# Fitting a small helical binder to an S1 motif domain

A protein surface that mixes charged, polar and greasy groups poses an awkward chemical problem. A binder gains by covering the greasy parts, but every polar group it buries gives up water and needs a new partner. The surface here belongs to an S1 motif domain-containing protein from Nitrososphaerota.

The target sequence: MPKIDDLVIGTITSVSGNSWFADINSCYQGMLLGQDVFGRGSYPTATEMRERLDKGDIVFAKIANFDRQREPLISIADKNLGRIDSGELVRISPTRIPRLIGKRGSMIQMIEASTNATLTVGQNGLVVVSCEETNGLLKALAAIRMVDEQAHLVDLTDRVKKMLENDGV

The starting design, a 63-residue minibinder: DDEDRAELEEIIANFEETLDGLVAMGYSPDDPEGRPIFERVRDDFIDALIAFARRVLERRARQ

In silico complex, binder last:
């Protein structure tokens, strides 16, 4: 269930007029208005729309408007939102996202520090993992899977830490 | 001039498609939630038309 101000990862499904539609891993579809991307006074051509975001592109966005009676509007106006150009897309249970982040970001920071990966986390359960080194990528993916599968275990943090310290991953 | 006509037709078509999208998403200009969204889309359309008209007038002044 999307909520206003949730950060989500989505896939652009179409371009229509001065807007995009996106799959946000929900029963609801997201709509991104061109005016929130190109700014006031700009009126992009169809080519300019597709150059910025096209069908299949992965986007990091915020839920800007939603009341369950209508489909949500999404926004990429805030800093660090927009198209994600590279990385491995992973899906986990949305209920596990708070555990993946951890208190004050403790879990995600540990994973990123140990692997040199960057995790972009959607509250809709989608995560993009970017890492220059294959070993770091595989370790980050394994850590994410442990969090998704073993979130109920009391010693999860220690388990993830030990796995990340193991050179034989 | 043919390029100007095509540009204007595209501006109008994109506006109409955007409005159709909002309606399909469940928004209405009469709803308190929908009205500001439709007003923003309308205002951007007006700005685009003004910008287009200024470009045409500026080009004609240089010829």
């Amino acid at each position: 269930m999307p909520k206003i101000d949730d950060l989500v990862i989505g896939t652009i499904t179409s371009v229509s007029g001065n807007s995009w539609f996106a799959d946000i891993n929900s029963c609801y579809q997201g709509m991104l208005l061109g005016q929130d991307v190109f700014g006031r006074g700009s009126y992009p051509t169809a080519t300019e729309m597709r150059e910025r975001l096209d069908k299949g592109d992965i986007v990091f966005a915020k839920i800007a408007n939603f009341d369950r009676q209508r489909e949500p509007l999404i926004s990429i106006a805030d800093k660090n939102l927009g198209r994600i150009d590279s990385g491995e897309l992973v899906r986990i249970s949305p209920t596990r996202i708070p555990r993946l982040i951890g208190k004050r970001g403790s879990m995600i920071q540990m994973i990123e520090a140990s692997t040199n990966a960057t995790l972009t986390v959607g509250q809709n359960g989608l995560v993009v993992v970017s890492c220059e080194e294959t070993n770091g990528l595989l370790k980050a993916l394994a850590a994410i899977r442990m969090v998704d599968e073993q979130a109920h275990l009391v010693d999860l943090t220690d388990r993830v830490k030990k796995m990340l310290e193991n050179d034989g991953v | 001039d043919d390029e100007d006509r095509a540009e204007l037709e595209e501006i109008i078509a994109n506006f109409e498609e955007t409005l159709d999208g909002l309606v399909a998403m469940g928004y209405s200009p009469d709803d308190p939630e929908g009205r500001p969204i439709f007003e923003r889309v309308r205002d951007d359309f007006i700005d685009a038309l003004i910008a287009f008209a200024r470009r045409v007038l500026e080009r004609r002044a240089r010829q």

All structures and binding changes here are computed, and none has been confirmed by measurement. The starting design has no reliably predicted position on the target. Each step makes one edit to the reference, the best design so far, and only an improvement is carried forward.

## The two helices

Does serine in place of the binder's Ile37 strengthen binding? No, predicted binding gets weaker. Neither version docks convincingly, so contacts cannot explain the result. Serine is smaller and more polar, and may leave the second helix with less to pack.

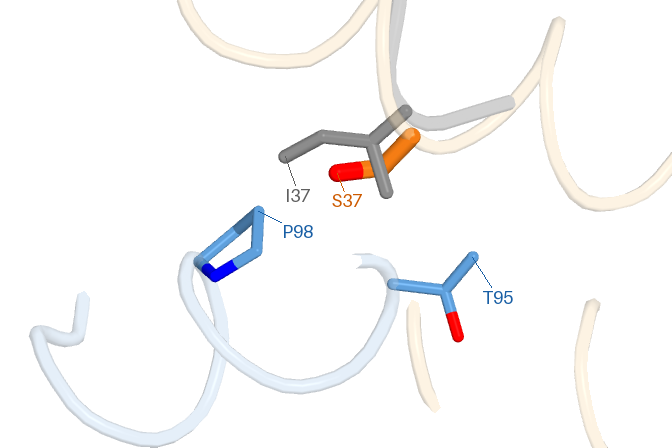
Serine in place of Ile37 near target Thr95 and Pro98, with the old binder laid onto the new pose, the old side chain gray, the new one orange and target residues blue. In every panel, a dashed line is a polar contact in that particular model; the description keeps to bonds found in a majority of the models.

Is a variant with asparagine in place of Gly21 worth synthesizing for tighter binding? Likely so, as predicted binding improves. The binder now has a defined pose. From the first helix, Asn21 hydrogen-bonds to the target's Ser16, including its backbone, and to Ser19, while resting against Phe21 and Met31. Its amide plausibly supplies an anchor that glycine cannot. This design becomes the reference.

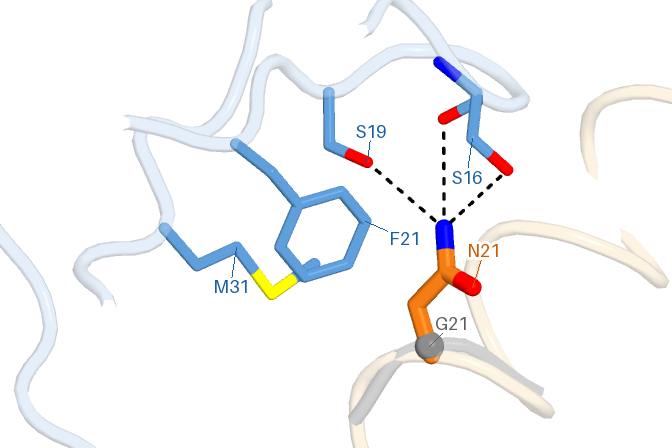
Asparagine in place of Gly21, with target Ser16, Ser19, Phe21 and Met31.

How does glutamate in place of Asp43 affect the thermodynamics of binding? The computed favorability is about the same. Aspartate, on the second helix, has no lasting contact with the target, and the longer glutamate only grazes the target's Arg40. That seems too little to matter.

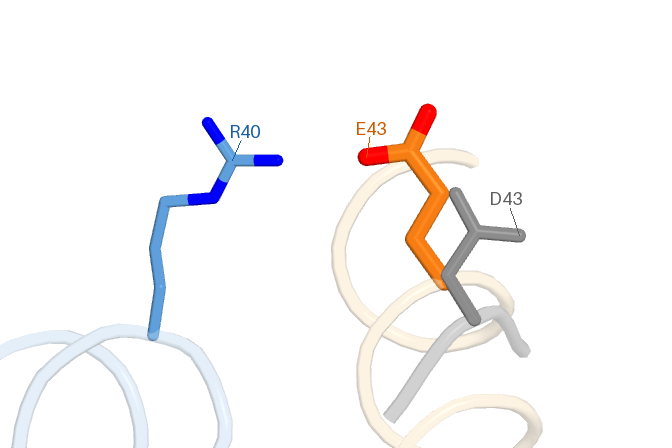
Glutamate in place of Asp43, with target Arg40.

## The connecting loop and the second helix

Would glutamate in place of Tyr27 help or hurt the interaction? It is predicted to hurt. This loop tyrosine lies against the target's Arg70 and Leu73 and hydrogen-bonds to the backbone of Glu71. With glutamate, the pose becomes uncertain. A negative charge near arginine sounds attractive, but apparently cannot replace the ring's packing and hydrogen bond.

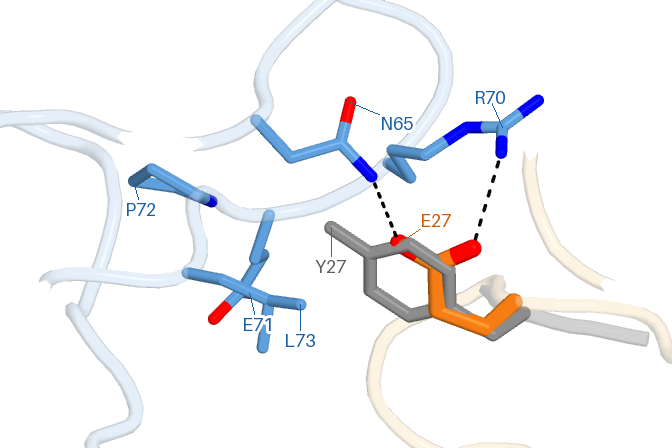
Glutamate in place of Tyr27, with target Asn65, Arg70, Glu71, Pro72 and Leu73.

Is binding preserved, improved or reduced with tyrosine in place of Asp31? The prediction is reduced binding. Asp31, also in the loop, forms a salt bridge with the target's Arg70. Neutral tyrosine cannot, and the variant has no dependable pose, suggesting that this charge pair helps locate the loop.

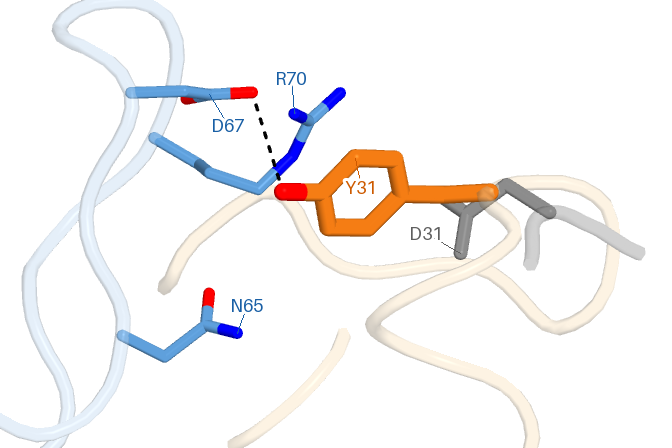
Tyrosine in place of Asp31, with target Asn65, Asp67 and Arg70.

Does leucine in place of the binder's Arg40 strengthen binding? No, modelled binding stays about the same. From the second helix, the arginine leans on the target's Gln35 and pairs with Asp36. Leucine gives up that salt bridge and touches the target's Gln35 and Arg40. The binder's Asp44 gains a hydrogen bond to Gln35, while those from its Phe15 backbone to target Tyr43 and its Asn21 to target Ser19 disappear. The gains and losses may cancel.

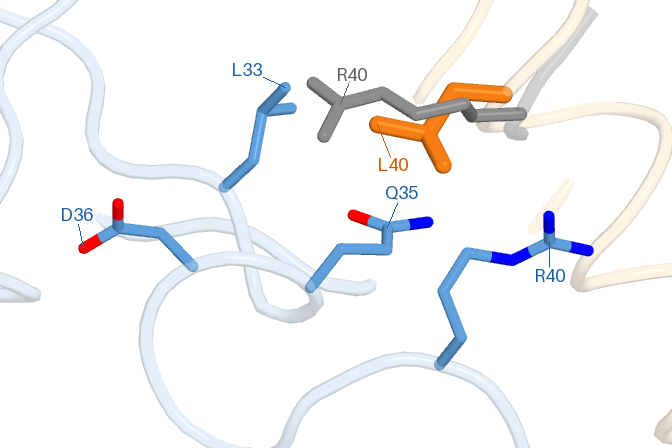
Leucine in place of the binder's Arg40, with target Leu33, Gln35, Asp36 and Arg40.

## The first helix and the loop

Is phenylalanine in place of Leu22 worth making for a tighter complex? No, it is expected to bind worse. Leu22, on the first helix, nestles against the target's Met31. Phenylalanine is just as greasy, yet the binder no longer settles into a clear position. The larger, rigid ring may fit poorly.

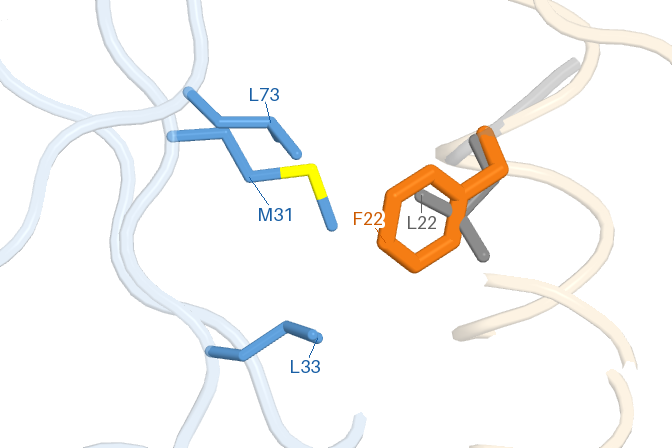
Phenylalanine in place of Leu22, with target Met31, Leu33 and Leu73.

What does aspartate in place of Tyr27 do to the favorability of binding? The computed favorability goes down. As with glutamate, no trustworthy pose remains to replace tyrosine's contacts with the target's Arg70, Glu71 and Leu73. Two acids of different lengths give the same answer, suggesting a need for tyrosine's broad, uncharged ring or its hydroxyl.

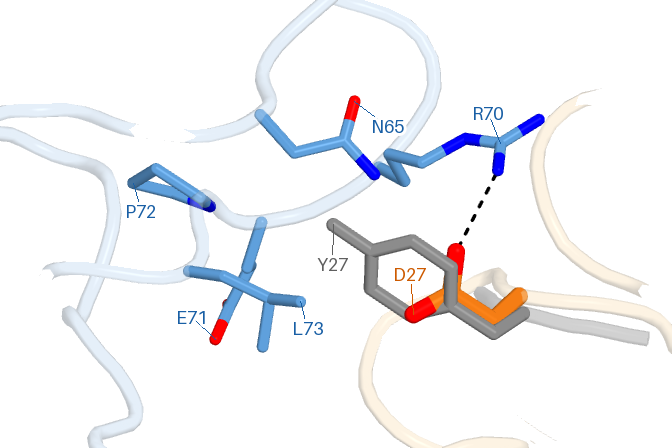
Aspartate in place of Tyr27, with target Asn65, Arg70, Glu71, Pro72 and Leu73.

Would leucine in place of Asn21 help or hurt? It is predicted to hurt badly, and the docking becomes unreliable. Leucine is similar in size and might suit the target's Phe21 and Met31, but its side chain cannot hydrogen-bond to Ser16 or Ser19. Since glycine also leaves the pose unresolved, the polar amide is probably what counts.

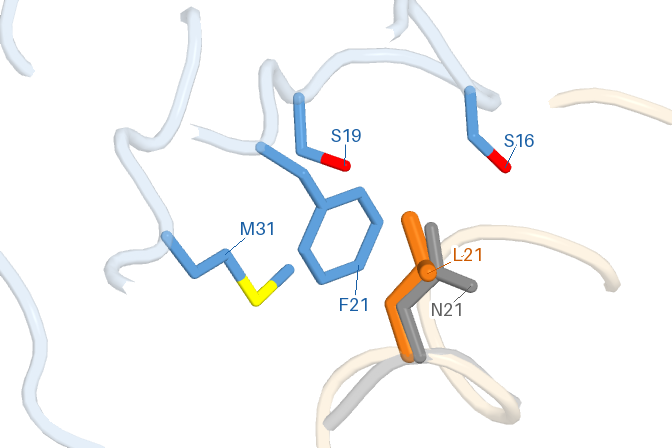
Leucine in place of Asn21, with the variant laid onto the earlier design's pose beside target Ser16, Ser19, Phe21 and Met31.

With alanine in place of Glu33, is binding preserved, improved or reduced? It is preserved in the model. This loop glutamate hydrogen-bonds to the target's Asn65 but sits near the like-charged Asp67. Alanine only brushes the target's Asn65 and Arg70. Removing an attraction and a repulsion together may leave little net change.

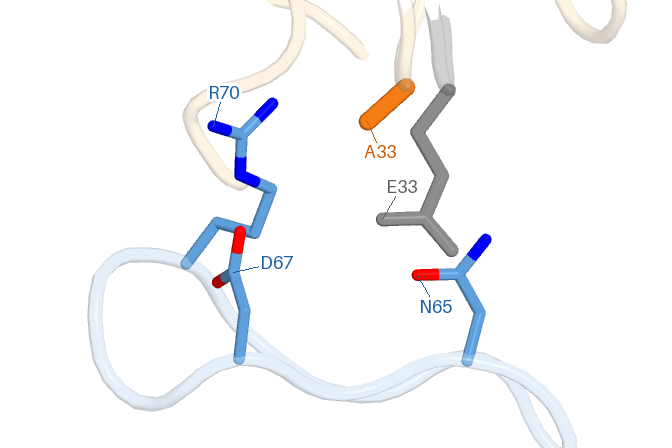
Alanine in place of Glu33, with target Asn65, Asp67 and Arg70.

Does asparagine in place of Thr18 strengthen binding? No, predicted binding weakens. Threonine, on the first helix, hydrogen-bonds to the backbone of the target's Asn18, whereas the variant finds no convincing pose. Both residues are polar, so the reach and direction of threonine's hydroxyl probably matter.

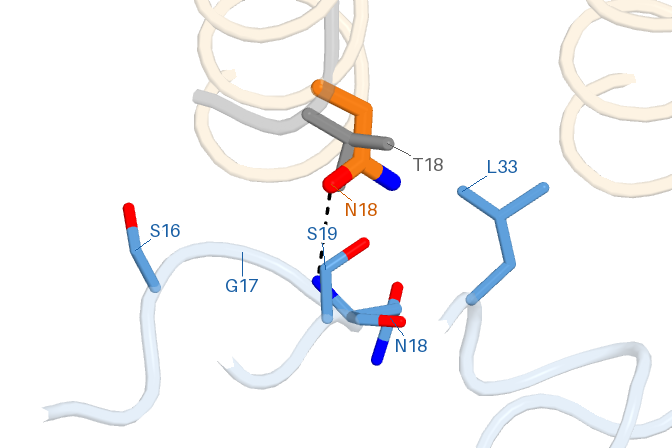
Asparagine in place of Thr18, with target Ser16, Gly17, Asn18, Ser19 and Leu33.

Is alanine in place of Leu22 worth synthesizing? No, the model expects weaker binding and cannot place the binder securely. Alanine is likely too short to reproduce leucine's contact with the target's Met31. Together with phenylalanine, this suggests a space suited to a medium-sized hydrophobic side chain.

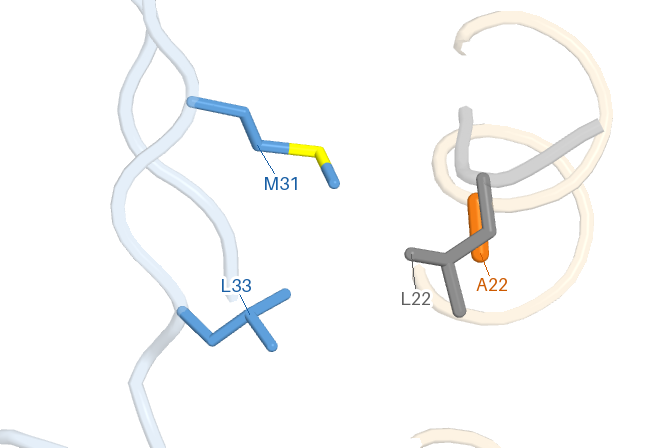
Alanine in place of Leu22, with target Met31 and Leu33.

## Along the helical face and its rim

How is the favorability of binding affected by lysine in place of the binder's Arg40? The computed favorability rises sharply. Lysine keeps the salt bridge to the target's Asp36 and the contact with Gln35, adding packing against Leu33 and a backbone hydrogen bond to Gln35. The binder's Val41 also reaches Leu33, and its Asp44 hydrogen-bonds to the target's Asn18 and Gly41 backbone.

The Phe15 and Asn21 hydrogen bonds lost with leucine go here too, as does the binder's Tyr27 contact with target Leu73. Lysine's slimmer tip may let the second helix seat better than arginine does, while keeping the charge that leucine lacks. This is the new reference.

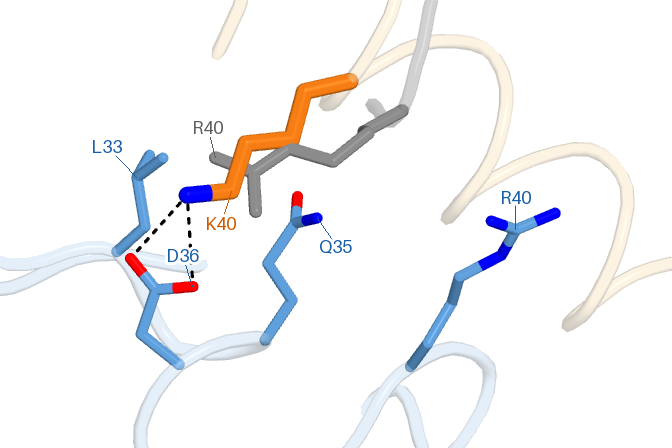
Lysine in place of the binder's Arg40, with target Leu33, Gln35, Asp36 and Arg40.

Would leucine in place of Met25 help or hurt? It hurts the predicted interaction severely. Met25, on the first helix, fits against the target's Phe21, Met31 and Glu71, and shares a backbone-to-backbone hydrogen bond with Glu71. With leucine, the placement is in doubt. A branched side chain may be unable to follow flexible methionine's path among those neighbors.

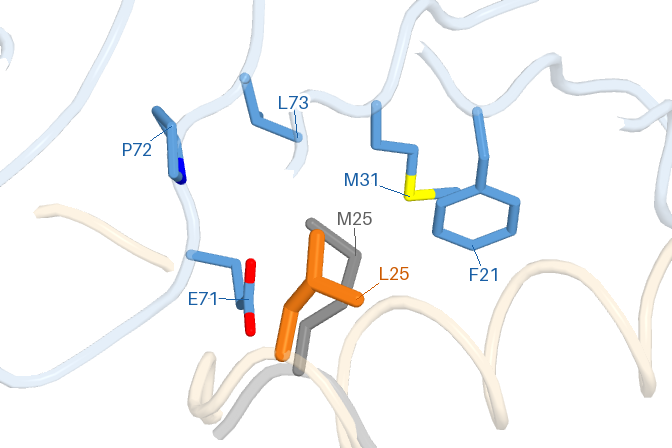
Leucine in place of Met25, with target Phe21, Met31, Glu71, Pro72 and Leu73.

Is binding preserved, improved or reduced with alanine in place of Asn14? Predicted binding is improved. Both residues touch the target's Gly17 and Tyr43, so the contacts do not explain the gain. Alanine may stabilize the first helix, or avoid burying an amide without a partner. The edit joins the reference.

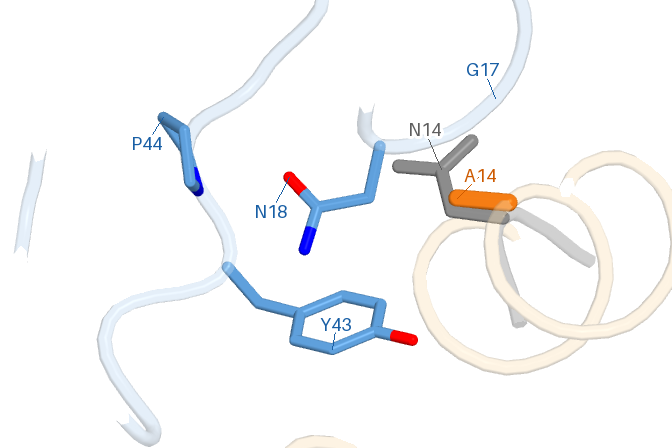
Alanine in place of Asn14, with target Gly17, Asn18, Tyr43 and Pro44.

Does valine in place of Glu33 strengthen binding? No, computed binding hardly changes. In this reference the glutamate rests against the target's Arg70, and valine does likewise, although the binder's Lys40 loses touch with target Leu33. As with alanine, the charge appears dispensable.

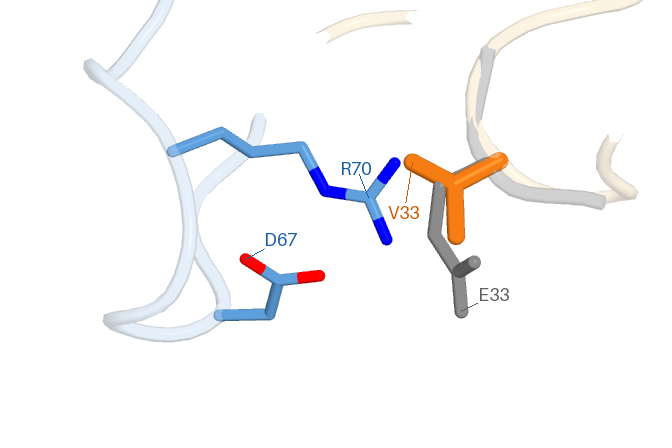
Valine in place of Glu33, with target Asp67 and Arg70.

## Beside the target's Tyr43

Is tryptophan in place of Phe45 worth synthesizing? No, it is predicted to bind far worse. Both rings reach the target's Tyr43 from the second helix, but other contacts shift. The binder's Glu10, Tyr27 and Asp44 pick up the target's Thr45, Asn65 and Arg40, respectively, while its Lys40 and Asp43 leave the target's Leu33 and Arg40. The bulkier ring may unsettle the helix, though these changes do not clearly explain so large a drop.

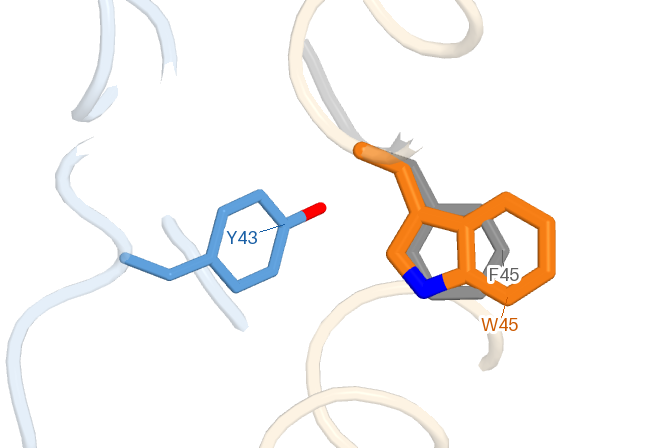
Tryptophan in place of Phe45, with target Tyr43.

How does methionine in place of Phe45 affect the favorability of binding? The computed favorability falls steeply. Methionine keeps no consistent hold on Tyr43 or any other target residue. The binder's Lys40 loses its Leu33 contact and its backbone hydrogen bond to Gln35, and its Asp43 leaves target Arg40. New contacts from the binder's Tyr27 to target Asn65 and Leu73 apparently cannot compensate. Both replacements suggest that phenylalanine's particular shape matters.

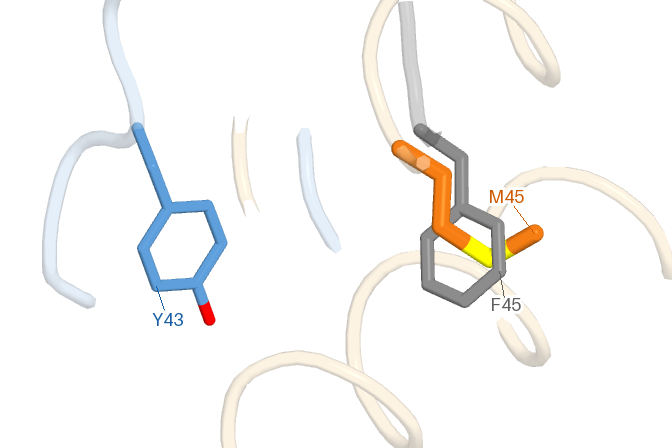
Methionine in place of Phe45, with target Tyr43.

## The whole interface

The best design carries asparagine in place of Gly21, lysine in place of Arg40 and alanine in place of Asn14. Its predicted binding is far better than the start's, and its interface is modelled with confidence.

The final sequence: DDEDRAELEEIIAAFEETLDNLVAMGYSPDDPEGRPIFEKVRDDFIDALIAFARRVLERRARQ

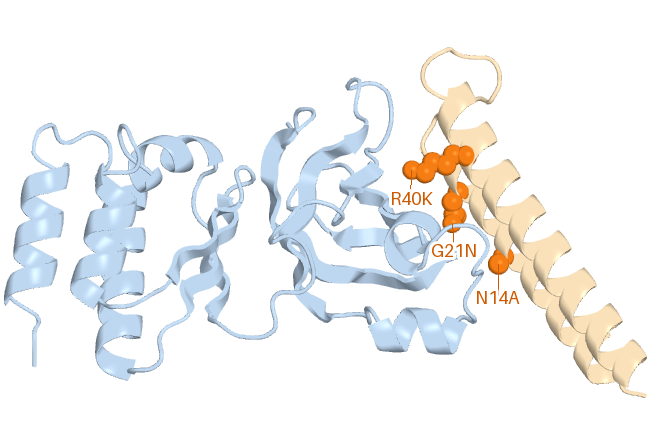
The final complex, with the target pale blue, the binder pale orange and the side chains that differ from the start as orange spheres.

On the binder's first helix, the predictions favor precise polar partners beside well-fitted hydrophobic ones. Asn21 bonds to the target's Ser16 and Thr18 to the backbone of target Asn18. Leu22 and Met25 cover the target's Met31, with Met25 also reaching Phe21, and small Ala14 sits by the target's Gly17 and Tyr43. In the loop, they favor aromatic Tyr27 and acidic Asp31 against the target's Arg70, while position 33 tolerates glutamate, alanine or valine.

On the second helix, they favor Lys40 spanning the target's Leu33, Gln35 and Asp36, and Phe45 against target Tyr43. The binder's Ile37 also touches target Leu73, and its untested Asp44 and Asp47 add hydrogen bonds and a salt bridge to target Arg40, respectively.

The predictions argue against acids at binder position 27, losing the charge at 31, leucine at 21 and serine at 37. They also warn against seemingly mild swaps at 18, 22, 25 and 45, where shape appears to matter as much as chemical class.